# SKP1-like protein: a two-helix minibinder, mutation by mutation

The target is an SKP1-like protein from Pentapetalae, plants whose SKP1 proteins link F-box proteins to cullin in ubiquitin ligases. The sequence used here may be one domain of it.

Target sequence: MSSPTKILLKSSDGEVFEVDEAVALESQTIKHLIEDDCAGSNIPLPNVTSKILAKVIEYSKRHVEASSKTEDKAAEDELKVFDAEFVKVDQGTLFDLILAANYLNIKSLLDLTCQTVADMIKGKTPEEIRKTFNIKNDFTPEEEEEVRRENAWAFE

The site is mostly helical. Its greasy, aromatic surfaces include the target's Phe95, Leu99, Phe133, Phe139, Trp153 and Phe155. Around them lie acidic residues such as Asp96, Asp111, Glu143 and Glu150, and basic ones such as Lys122, Arg130 and Arg148. The binder is a 65-residue minibinder that meets this surface with two helices, called helix 1 and helix 2 below.

Starting sequence: NEELEEAFMIVLNRFKEKLKKGRKLLKELEENGSDEEEIERVKEKIENALSVIKRLIKVFKKNNQ

A model of the two together, with the target as the first chain:
């Protein structure tokens, strides 16, 4: 049996992506949807756009390929180069990738993209960050306190 | 390093904006008796934004120890 099982992933804007099952299983979320059943191979992703899903699939394909080359130092280095290039995107795309990686529970992609954000803020003043991310804070003090309370364990 | 914490909170505002919009939309959908699938989709977006905020805070703390 040399024909890998194919999974159909449907983006929020209706584009369908056919991927090998191994690539789809990089997502713990998609894995659970496949295991729970029903159509099994036709997975709607209503909160991930086609632009972002295409990038997630590109990432997952490359990492699946790399998983067969453990202990190969050159292959590890090539994967690190791929990852570094993969996150050279505009900040909006980076944030959308973070949201998608978290939603799809792809831990390595989430770690990579979150670390990229952490690296971007090092050595910058708050004003430089506002310009970089074009961010305006329009939460009320009550809304800010609510978010802080919900995440208080992380700030301890 | 309070300046670095302030810079990080500015970045978190991007995800806080998604949270605020999601909560407003959810309230409207529930008041209008909208389709359960749409309500669930929006709840998932809210939960995801909260989870990302939590994850980013963890990464920030690790990188500033």
């Amino acid at each position: 049996m040399s024909s890998p099982t194919k999974i159909l992933l449907k983006s929020s804007d209706g584009e369908v992506f056919e991927v090998d099952e191994a690539v789809a299983l990089e997502s713990q979320t998609i894995k659970h949807l496949i295991e729970d059943d029903c159509a099994g191979s036709n997975i709607p992703l209503p909160n991930v756009t086609s632009k972002i899903l295409a990038k997630v699939i590109e990432y997952s394909k490359r990492h699946v390929e790399a998983s067969s080359k453990t202990e190969d130092k050159a292959a590890e280095d090539e994967l690190k180069v791929f990852d570094a290039e993969f996150v050279k995107v505009d900040q909006g795309t980076l944030f959308d990738l973070i949201l998608a990686a978290n939603y799809l529970n792809i831990k390595s992609l989430l770690d990579l993209t979150c670390q990229t954000v952490a690296d971007m803020i090092k050595g910058k003043t708050p004003e430089e960050i506002r310009k970089t991310f074009n961010i305006k804070n329009d939460f009320t003090p009550e809304e800010e306190e609510e978010v802080r309370r919900e995440n208080a364990w992380a700030f301890e | 390093n309070e300046e670095l914490e302030e810079a990080f909170m500015i970045v978190l505002n991007r995800f806080k904006e998604k949270l605020k919009k999601g909560r407003k939309l959810l309230k409207e959908l529930e008041e209008n008796g909208s389709d359960e699938e749409e309500i669930e989709r929006v709840k998932e977006k809210i939960e995801n934004a909260l989870s990302v905020i939590k994850r980013l805070i963890k990464v920030f703390k690790k990188n500033n120890q």

Nothing here has been tested at the bench: the structures and the effects on binding are all a model's predictions. Each mutant is built on the running best and replaces it only if its computed binding is better; otherwise all its mutations are dropped.

## Glu6 to Phe, Asn13 to Asp, Lys61 to Ala

On the binder's helix 1, Glu6 sits against the target's Pro126 and forms a salt bridge with Arg130, while Asn13 makes slight contact with Ile135 and Asn137. On helix 2, the Lys61 side chain hydrogen-bonds to the backbone of the target's Ala154.

Together the three mutations are predicted to diminish binding sharply, so the starting design remains the running best. Phe6 leaves Pro126 and Arg130 for the target's Glu144 and Arg148, Asp13 moves onto Phe139, and Ala61 touches nothing steadily. A likely reason is the loss of two polar links, at positions 6 and 61, though the model does not separate their effects.

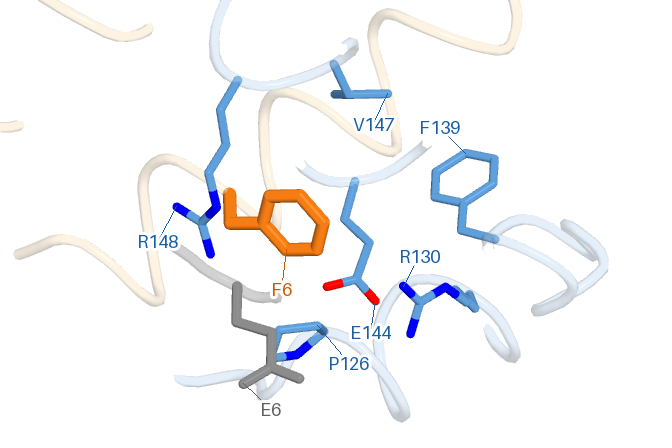
Glu6 to Phe, with the old side chain in gray, the new one in orange and target residues, including Pro126, Arg130, Glu144 and Arg148, in blue. Throughout, dashed lines are the polar contacts of just the one model drawn; some don't hold up in repeat predictions, and the text doesn't count them.

## Leu4 to Ile, Leu19 to Phe

Both residues are on helix 1 and both are marginal: the binder's Leu4 grazes the target's Ile121, and Leu19 grazes Val147.

Computed binding goes down, and the running best stands. Neither Ile4 nor Phe19 keeps a steady contact, so the larger aromatic ring at 19 gains nothing visible. On helix 2, the binder's Ile57 also loses the target's Phe155. These changes are small, and the contacts only partly explain the result.

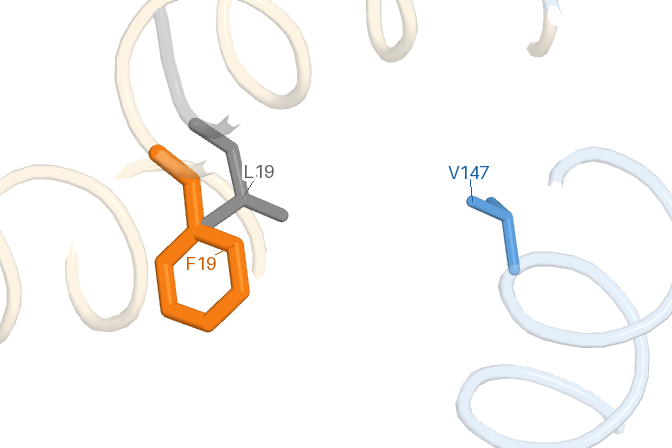
Leu19 to Phe, shown with the target's Val147.

## Ala7 to Val, Asn48 to Asp, Leu56 to Lys

The binder's Ala7, on helix 1, lightly touches the target's Lys124, Pro126 and Ile129. On helix 2, the Asn48 side chain hydrogen-bonds to Asn102 and to the backbone of Leu99 and Tyr103, and also rests on Tyr103. Leu56 lies against Cys114.

This mutant underperforms the running best in silico by a wide margin and is dropped. The model no longer places the binder reliably, so no new contacts can be read at any of the three positions. One plausible cause is charge introduced at two places on helix 2 that had been neutral, but the mutations cannot be told apart.

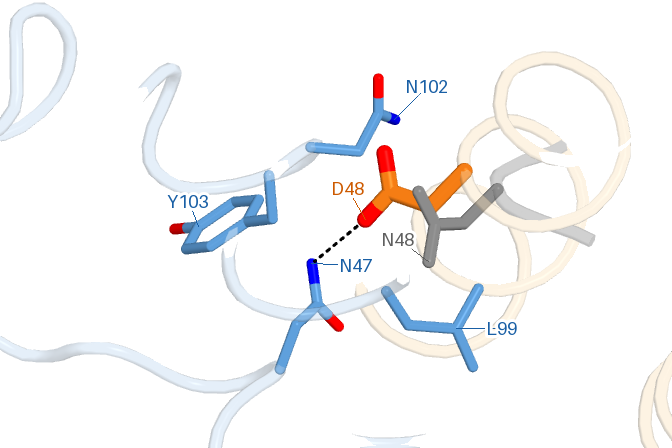
Asn48 to Asp, with the target's Asn47, Leu99, Asn102 and Tyr103.

## Arg14 to Lys, Lys16 to Tyr, Lys45 to Arg

On helix 1, the binder's Arg14 lies along the target's Phe95, and Lys16 rests on Phe139 and Val147. On helix 2, Lys45 touches the target's Asn47.

The combination is predicted to boost binding, and all three mutations are carried into the new running best. Lys14 keeps Phe95 and adds a side-chain hydrogen bond to the backbone of Asn134. Tyr16 stays on Phe139 and Val147, and Arg45 adds a hydrogen bond to Asn47. Nearby, the binder's Glu5 now pairs with the target's Arg148. An aromatic ring probably suits the greasy patch at Phe139 and Val147 better than a lysine does, but the gain belongs to the set.

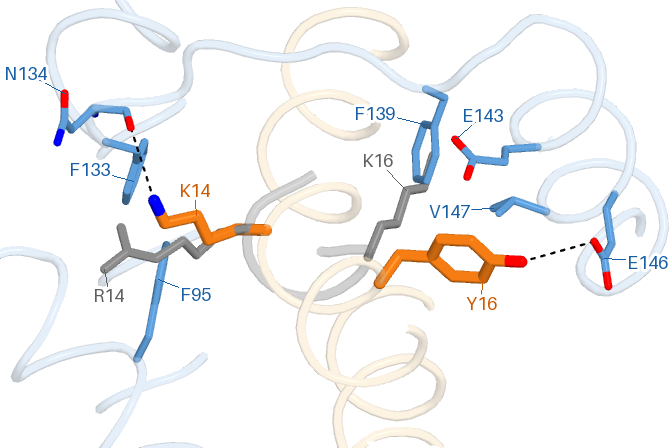
Lys16 to Tyr and Arg14 to Lys, with target residues including Phe95, Asn134, Phe139 and Val147.

## Ala7 to Gln, Arg41 to Met

In the running best, the binder's Ala7 sits against the target's Ile129. Arg41, on helix 2, rests on Pro46, and its backbone hydrogen-bonds to Asn47.

Computed binding barely moves, and the running best is kept. The Gln7 side chain gains a hydrogen bond to the backbone of the target's Lys124, while the binder's Glu6 loses its salt bridge with Arg130. Met41 keeps both of the old contacts. That fits a link to Asn47 made by the binder's backbone, which does not depend on the side chain at 41.

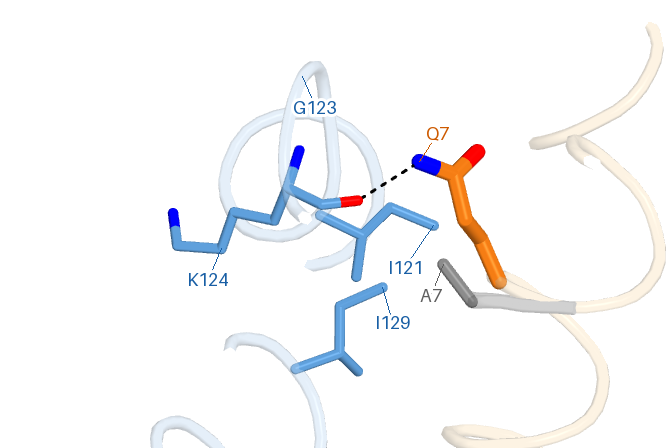
Ala7 to Gln, with the target's Ile121, Gly123, Lys124 and Ile129.

## Glu5 to Asp, Leu12 to Arg, Arg55 to Met

The binder's Glu5 forms a salt bridge with the target's Arg148 and touches Phe155; Leu12, also on helix 1, only brushes Phe139, Val147 and Phe155. On helix 2, Arg55 pairs with Asp111 and lies on Leu110, though with the like charge of Lys107 close by.

The model predicts a large loss of binding, and none of the three is kept. Asp5 touches nothing steadily, Arg12 pairs with the target's Glu144, and Met55 rests on Leu110 and Cys114. The binder's Met9 also loses Val147, Arg148 and Phe155. Aspartate is shorter than glutamate, which may be why it no longer reaches Arg148, but the size of the drop cannot be pinned on it alone.

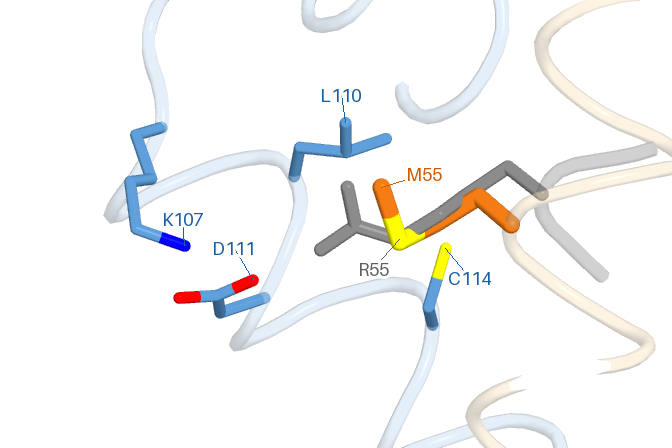
Arg55 to Met, with the target's Lys107, Leu110, Asp111 and Cys114.

## Glu3 to Ser, Glu5 to Tyr, Arg55 to Gln

The binder's Glu3, near the start of helix 1, sits on the target's Pro126. Glu5 again offers its salt bridge to Arg148 and its contact with Phe155, and Arg55 its pairing with Asp111 and contact with Leu110.

In silico this mutant is level with the running best, which stays as it is. Ser3 has no steady contact. Tyr5 gives up Arg148 but holds Phe155, and Gln55 gives up Asp111 but holds Leu110. The nonpolar contacts that remain may make up for the lost charge pairs.

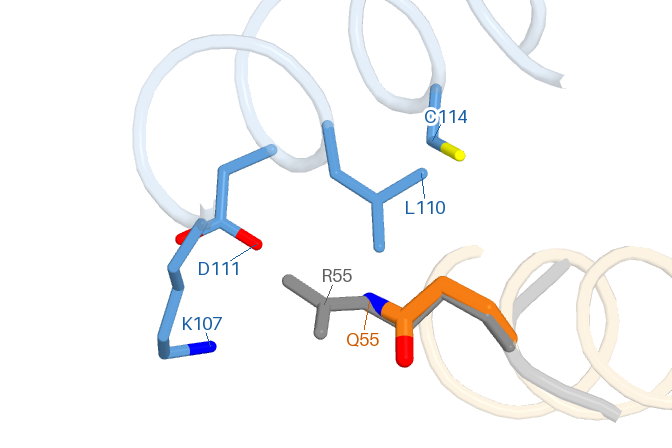
Arg55 to Gln, beside the target's Lys107, Leu110, Asp111 and Cys114.

## Met9 to Phe, Ser51 to Arg, Lys61 to Glu

The binder's Met9, on helix 1, nestles among the target's Phe139, Glu144, Val147, Arg148 and Phe155. On helix 2, Ser51 hydrogen-bonds to Asn102, and Lys61 lies against Trp153 while its side chain hydrogen-bonds to that residue's backbone.

Binding is predicted to diminish severely, and the running best carries on unchanged. Phe9 touches the same target residues as Met9. Arg51 has only a slight contact with Asn102 in place of the hydrogen bond, and Glu61 stays on Trp153 without its bond. The two lost bonds on helix 2 are the likelier cause, though neither is isolated.

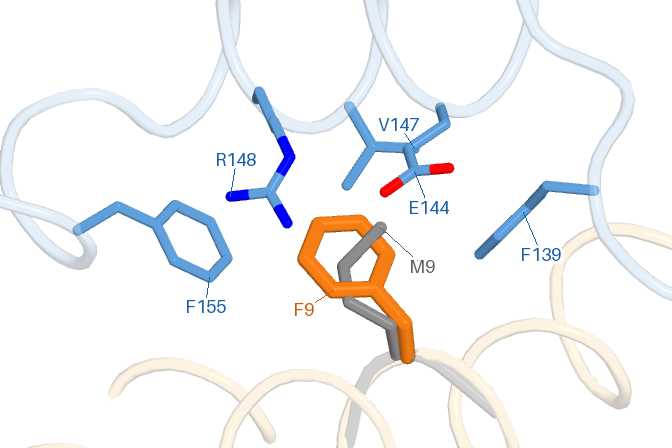
Met9 to Phe, among the target's Phe139, Glu144, Val147, Arg148 and Phe155.

## Glu5 to Asp, Glu6 to Arg, Leu12 to Phe

Glu5 bridges to the target's Arg148 and touches Phe155. Its neighbor in the binder, Glu6, rests on Pro126 and pairs with Arg130, and Leu12 makes only faint contacts with Phe139, Val147 and Phe155.

Computed binding goes down, and the mutations are discarded. Asp5 keeps Phe155 but not Arg148; Arg6 keeps Pro126 but not its salt bridge; Phe12 merely grazes the target's Asn151. A positive charge at 6 cannot pair with the target's Arg130, so lost charge pairing on helix 1 is a reasonable suspect.

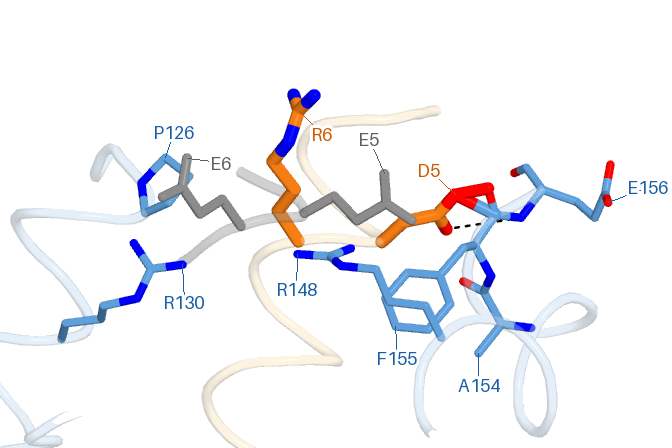
Glu6 to Arg and Glu5 to Asp, with target residues including Pro126, Arg130, Arg148 and Phe155.

## Glu5 to Leu, Arg41 to Thr, Val59 to Arg

Here the binder's Glu5 has its usual partners, Arg148 and Phe155, and Arg41 has Pro46 plus the backbone bond to Asn47. Val59, on helix 2, lies against the target's Cys114.

The prediction shows no clear change, so the running best holds. Leu5 retains Phe155, and Thr41 retains both contacts. Arg59 stays on Cys114 and forms a salt bridge with Asp111, but the binder's Arg55 loses its own salt bridge to that same residue. One charge pair replacing another could explain the flat result.

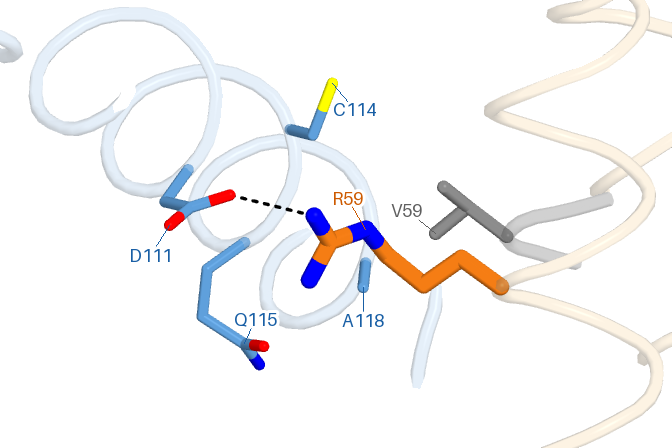
Val59 to Arg, with the target's Asp111, Cys114, Gln115 and Ala118.

## Lys14 to Gln, Asn63 to Met

The binder's Lys14 lies on the target's Phe95, its side chain hydrogen-bonded to the backbone of Asn134. Near the end of helix 2, Asn63 hydrogen-bonds to Gln115 and Lys122 and rests on Lys122.

This mutant outperforms the running best in silico and takes its place, with both mutations carried forward. Gln14 keeps Phe95 and reaches Ile135, but gives up Asn134. Met63 trades its hydrogen bonds for contact with the target's Ala118, Ile121 and Lys122. Nonpolar methionine probably suits Ala118 and Ile121 better than asparagine does, though the two mutations share the gain.

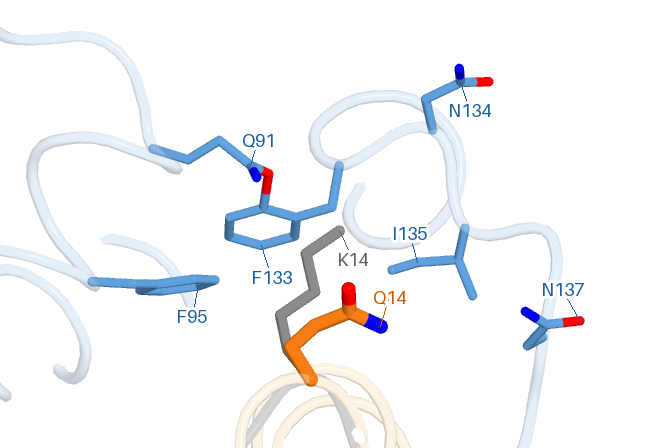
Lys14 to Gln, with target residues including Phe95, Asn134 and Ile135.

## Ser51 to Asp, Val59 to Pro

Both mutations fall on helix 2. The binder's Ser51 hydrogen-bonds to the target's Asn102, and Val59 now makes only slight contact with Cys114 and Ala118.

A steep drop in computed binding follows, and the running best stays. Asp51 keeps the hydrogen bond and leans on Asn102 as well, whereas Pro59 has no steady contact. The binder's Arg55 also loses its salt bridge with Asp111. Proline tends to break helices, so Pro59 is the stronger suspect.

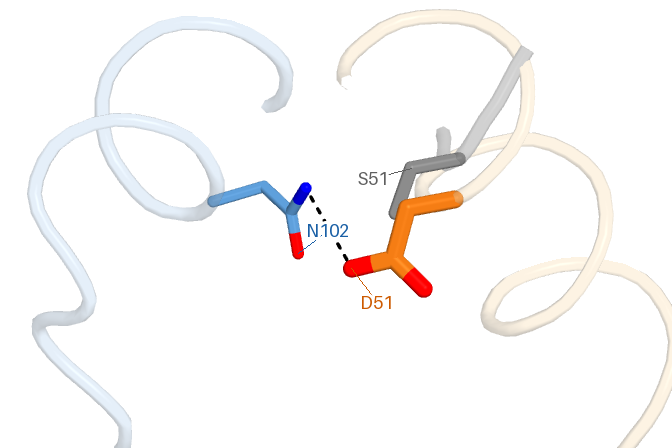
Ser51 to Asp, beside the target's Asn102.

## Glu17 to Lys, Lys20 to Arg, Ala49 to Ile

The binder's Glu17 has no steady partner, and Lys20, also on helix 1, forms a salt bridge with the target's Glu143. Ala49, on helix 2, just reaches Leu99.

Predicted binding is about even, so the running best is retained. Lys17 pairs with Asp138 and touches Phe139, Arg20 pairs with both Glu143 and Glu146, and Ile49 settles on Leu99. Meanwhile the binder's Met9 loses Phe139 and Glu144, and Asn13 loses Asp138. Those losses may offset the new charge pairs.

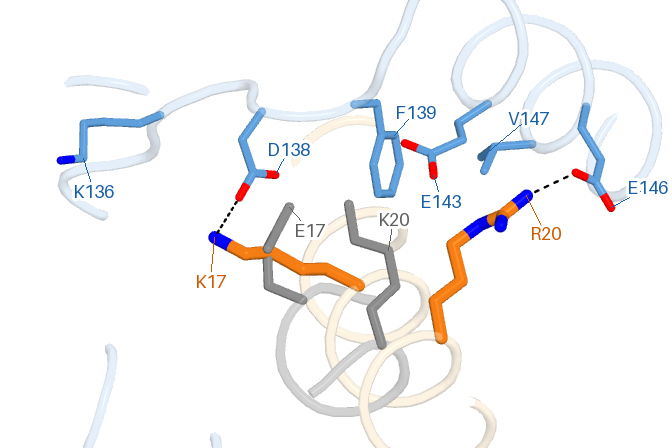
Lys20 to Arg and Glu17 to Lys, with target residues including Asp138, Phe139, Glu143 and Glu146.

## Glu5 to Asp, Ala7 to Val, Phe8 to Leu

All three are on helix 1. The binder's Glu5 pairs with the target's Arg148 and touches Phe155, Ala7 skims Ile121, Pro126 and Ile129, and Phe8 rests on Phe155.

The mutant underperforms in silico and is set aside. Asp5 is left with only slight contact with Arg148 and Phe155. Val7 sits more firmly on its three neighbors, and Leu8 keeps Phe155, yet the binder's Val11 loses Ile121 and Phe60 loses Phe155. The shorter acid at 5 is again a possible cause, unproven in this company.

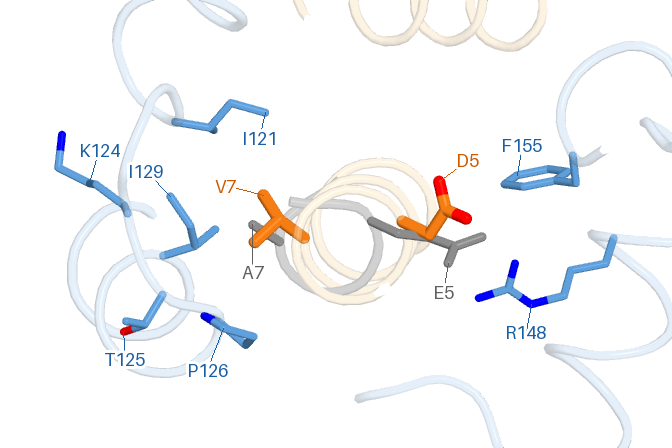
Ala7 to Val and Glu5 to Asp, with target residues including Ile121, Pro126, Ile129, Arg148 and Phe155.

## Gln14 to Met, Tyr16 to Glu

The binder's Gln14 touches the target's Phe95 and Ile135, and Tyr16 lies on Phe139 and Val147.

Binding is predicted to diminish by a large margin, and the running best keeps Gln14 and Tyr16. Met14 holds the same two residues. Glu16 still touches Phe139 and Val147, but now sits near the target's Glu150. Repulsion between the two negative charges, along with the lost aromatic ring, is the likely reason.

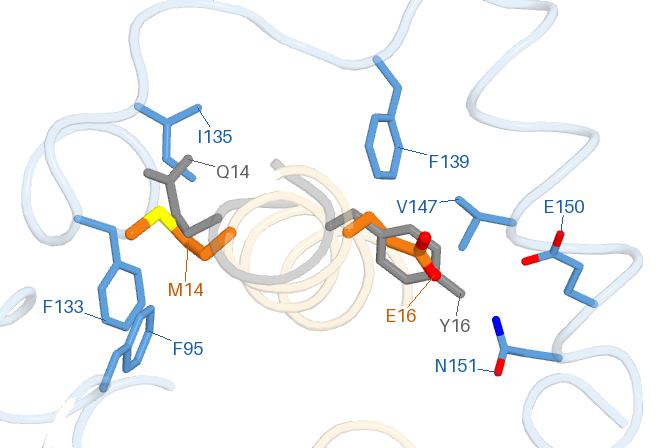
Tyr16 to Glu and Gln14 to Met, with target residues including Phe95, Ile135, Phe139, Val147 and Glu150.

## Glu5 to Met, Val59 to Ile, Met63 to Tyr

Glu5 holds the target's Arg148 and Phe155. On the binder's helix 2, Val59 grazes Cys114 and Ala118, and Met63 covers Ala118, Ile121 and Lys122.

Computed binding goes down, so the running best does not change. Met5 keeps only Phe155, and Ile59 rests on Cys114. Tyr63 gains a hydrogen bond to Gln115 but loses Ile121. The bulkier, more polar tyrosine may fit this greasy spot less well than methionine, although the change at 5 could contribute.

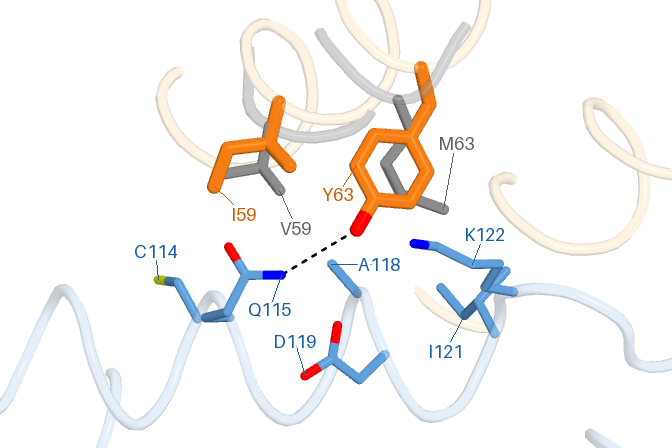
Met63 to Tyr and Val59 to Ile, with target residues including Cys114, Gln115, Ala118, Ile121 and Lys122.

## Glu17 to Lys, Arg41 to Val

Glu17 of the binder has no steady contact, and Arg41 has Pro46 and its backbone bond to the target's Asn47.

In silico the two designs are nearly indistinguishable, and the running best remains. Lys17 touches Phe139, and Val41 keeps everything Arg41 had. The binder's Glu5, however, loses its salt bridge with Arg148. At 41, the unchanged contacts fit the unchanged prediction.

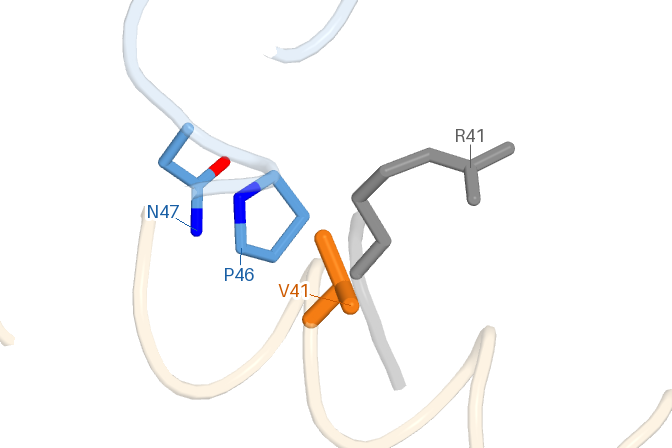
Arg41 to Val, with the target's Pro46 and Asn47.

## Phe8 to Gln, Lys18 to Arg, Arg55 to Ile

On helix 1, the binder's Phe8 rests on the target's Phe155, and Lys18 pairs with Asp96 while lying on Leu99. On helix 2, Arg55 pairs with Asp111 and touches Leu110.

Predicted binding stays about level, and these mutations are not adopted. Gln8 makes only slight contact with Ile121, Arg18 preserves both of the lysine's contacts, and Ile55 loosely touches Asn102, Leu110 and Cys114. Arginine keeps the positive charge at 18, but the contacts do not show what makes up for the losses at 8 and 55.

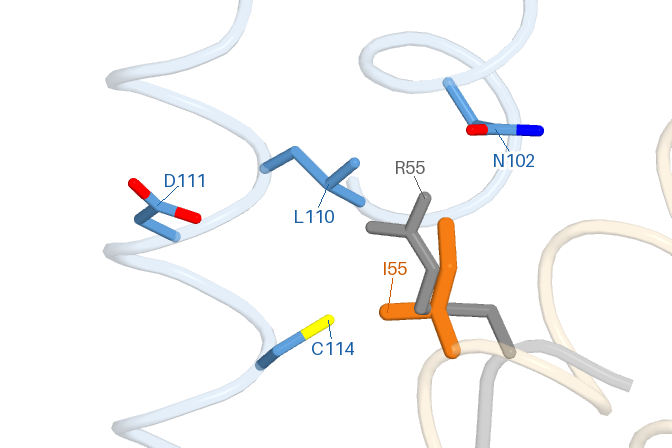
Arg55 to Ile, with the target's Asn102, Leu110, Asp111 and Cys114.

## The final design

The overall best is the running best set by Lys14 to Gln and Asn63 to Met. Relative to the start it carries Arg14 to Gln, Lys16 to Tyr, Lys45 to Arg and Asn63 to Met. Its computed binding is far better than the starting design's, and the model is confident of the interface; whether it binds in reality is unknown.

Final sequence: NEELEEAFMIVLNQFYEKLKKGRKLLKELEENGSDEEEIERVKERIENALSVIKRLIKVFKKMNQ

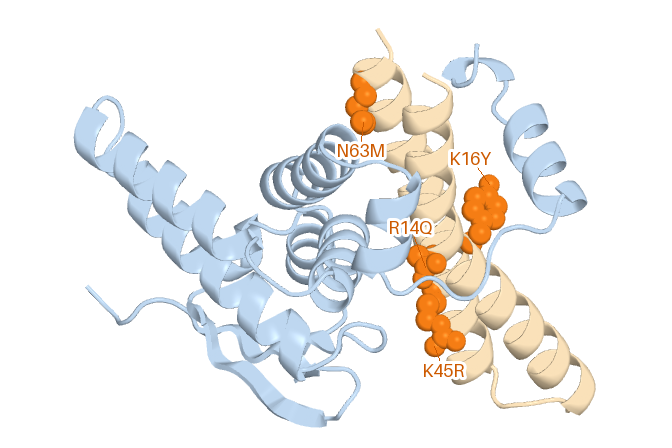
The whole final complex, with the target in pale blue, the binder in pale orange and the side chains that differ from the start as orange spheres.

## What this target wants from a binder

On helix 1, the predictions favor an aromatic residue at 16, against the target's Phe139 and Val147, and disfavor a negative charge there, near Glu150. Position 14 wants a side chain that can lie along Phe95; glutamine is in the best design. Position 5 accepts tyrosine or leucine, which keep Phe155, but aspartate appears only in mutants that lose, always with other changes. Glutamate at 6 is the safer choice beside Pro126 and Arg130, since phenylalanine and arginine both appear in losing sets. Positive charge is well supported at 18 and 20, facing Asp96 and Glu143, and is tolerated at 17.

On helix 2, the predictions favor nonpolar methionine at 63, over Ala118 and Ile121. They also favor keeping serine at 51 and lysine at 61, because every replacement tried there comes with a large predicted loss, though never alone. Asn48 makes several hydrogen bonds and is best left in place, on the strength of one confounded mutant. Position 41 is permissive, since its bond to Asn47 comes from the backbone. Position 55 tolerates glutamine or isoleucine, so its salt bridge with Asp111 seems useful but not essential.

Above all, the predictions advise against proline within helix 2, against charge where the target is greasy, and against counting a new salt bridge as a gain before checking which contacts it displaces. The nonpolar residues at 10, 11, 15 and 52 fill much of the modelled interface but are never varied, so their importance is inferred from contacts alone.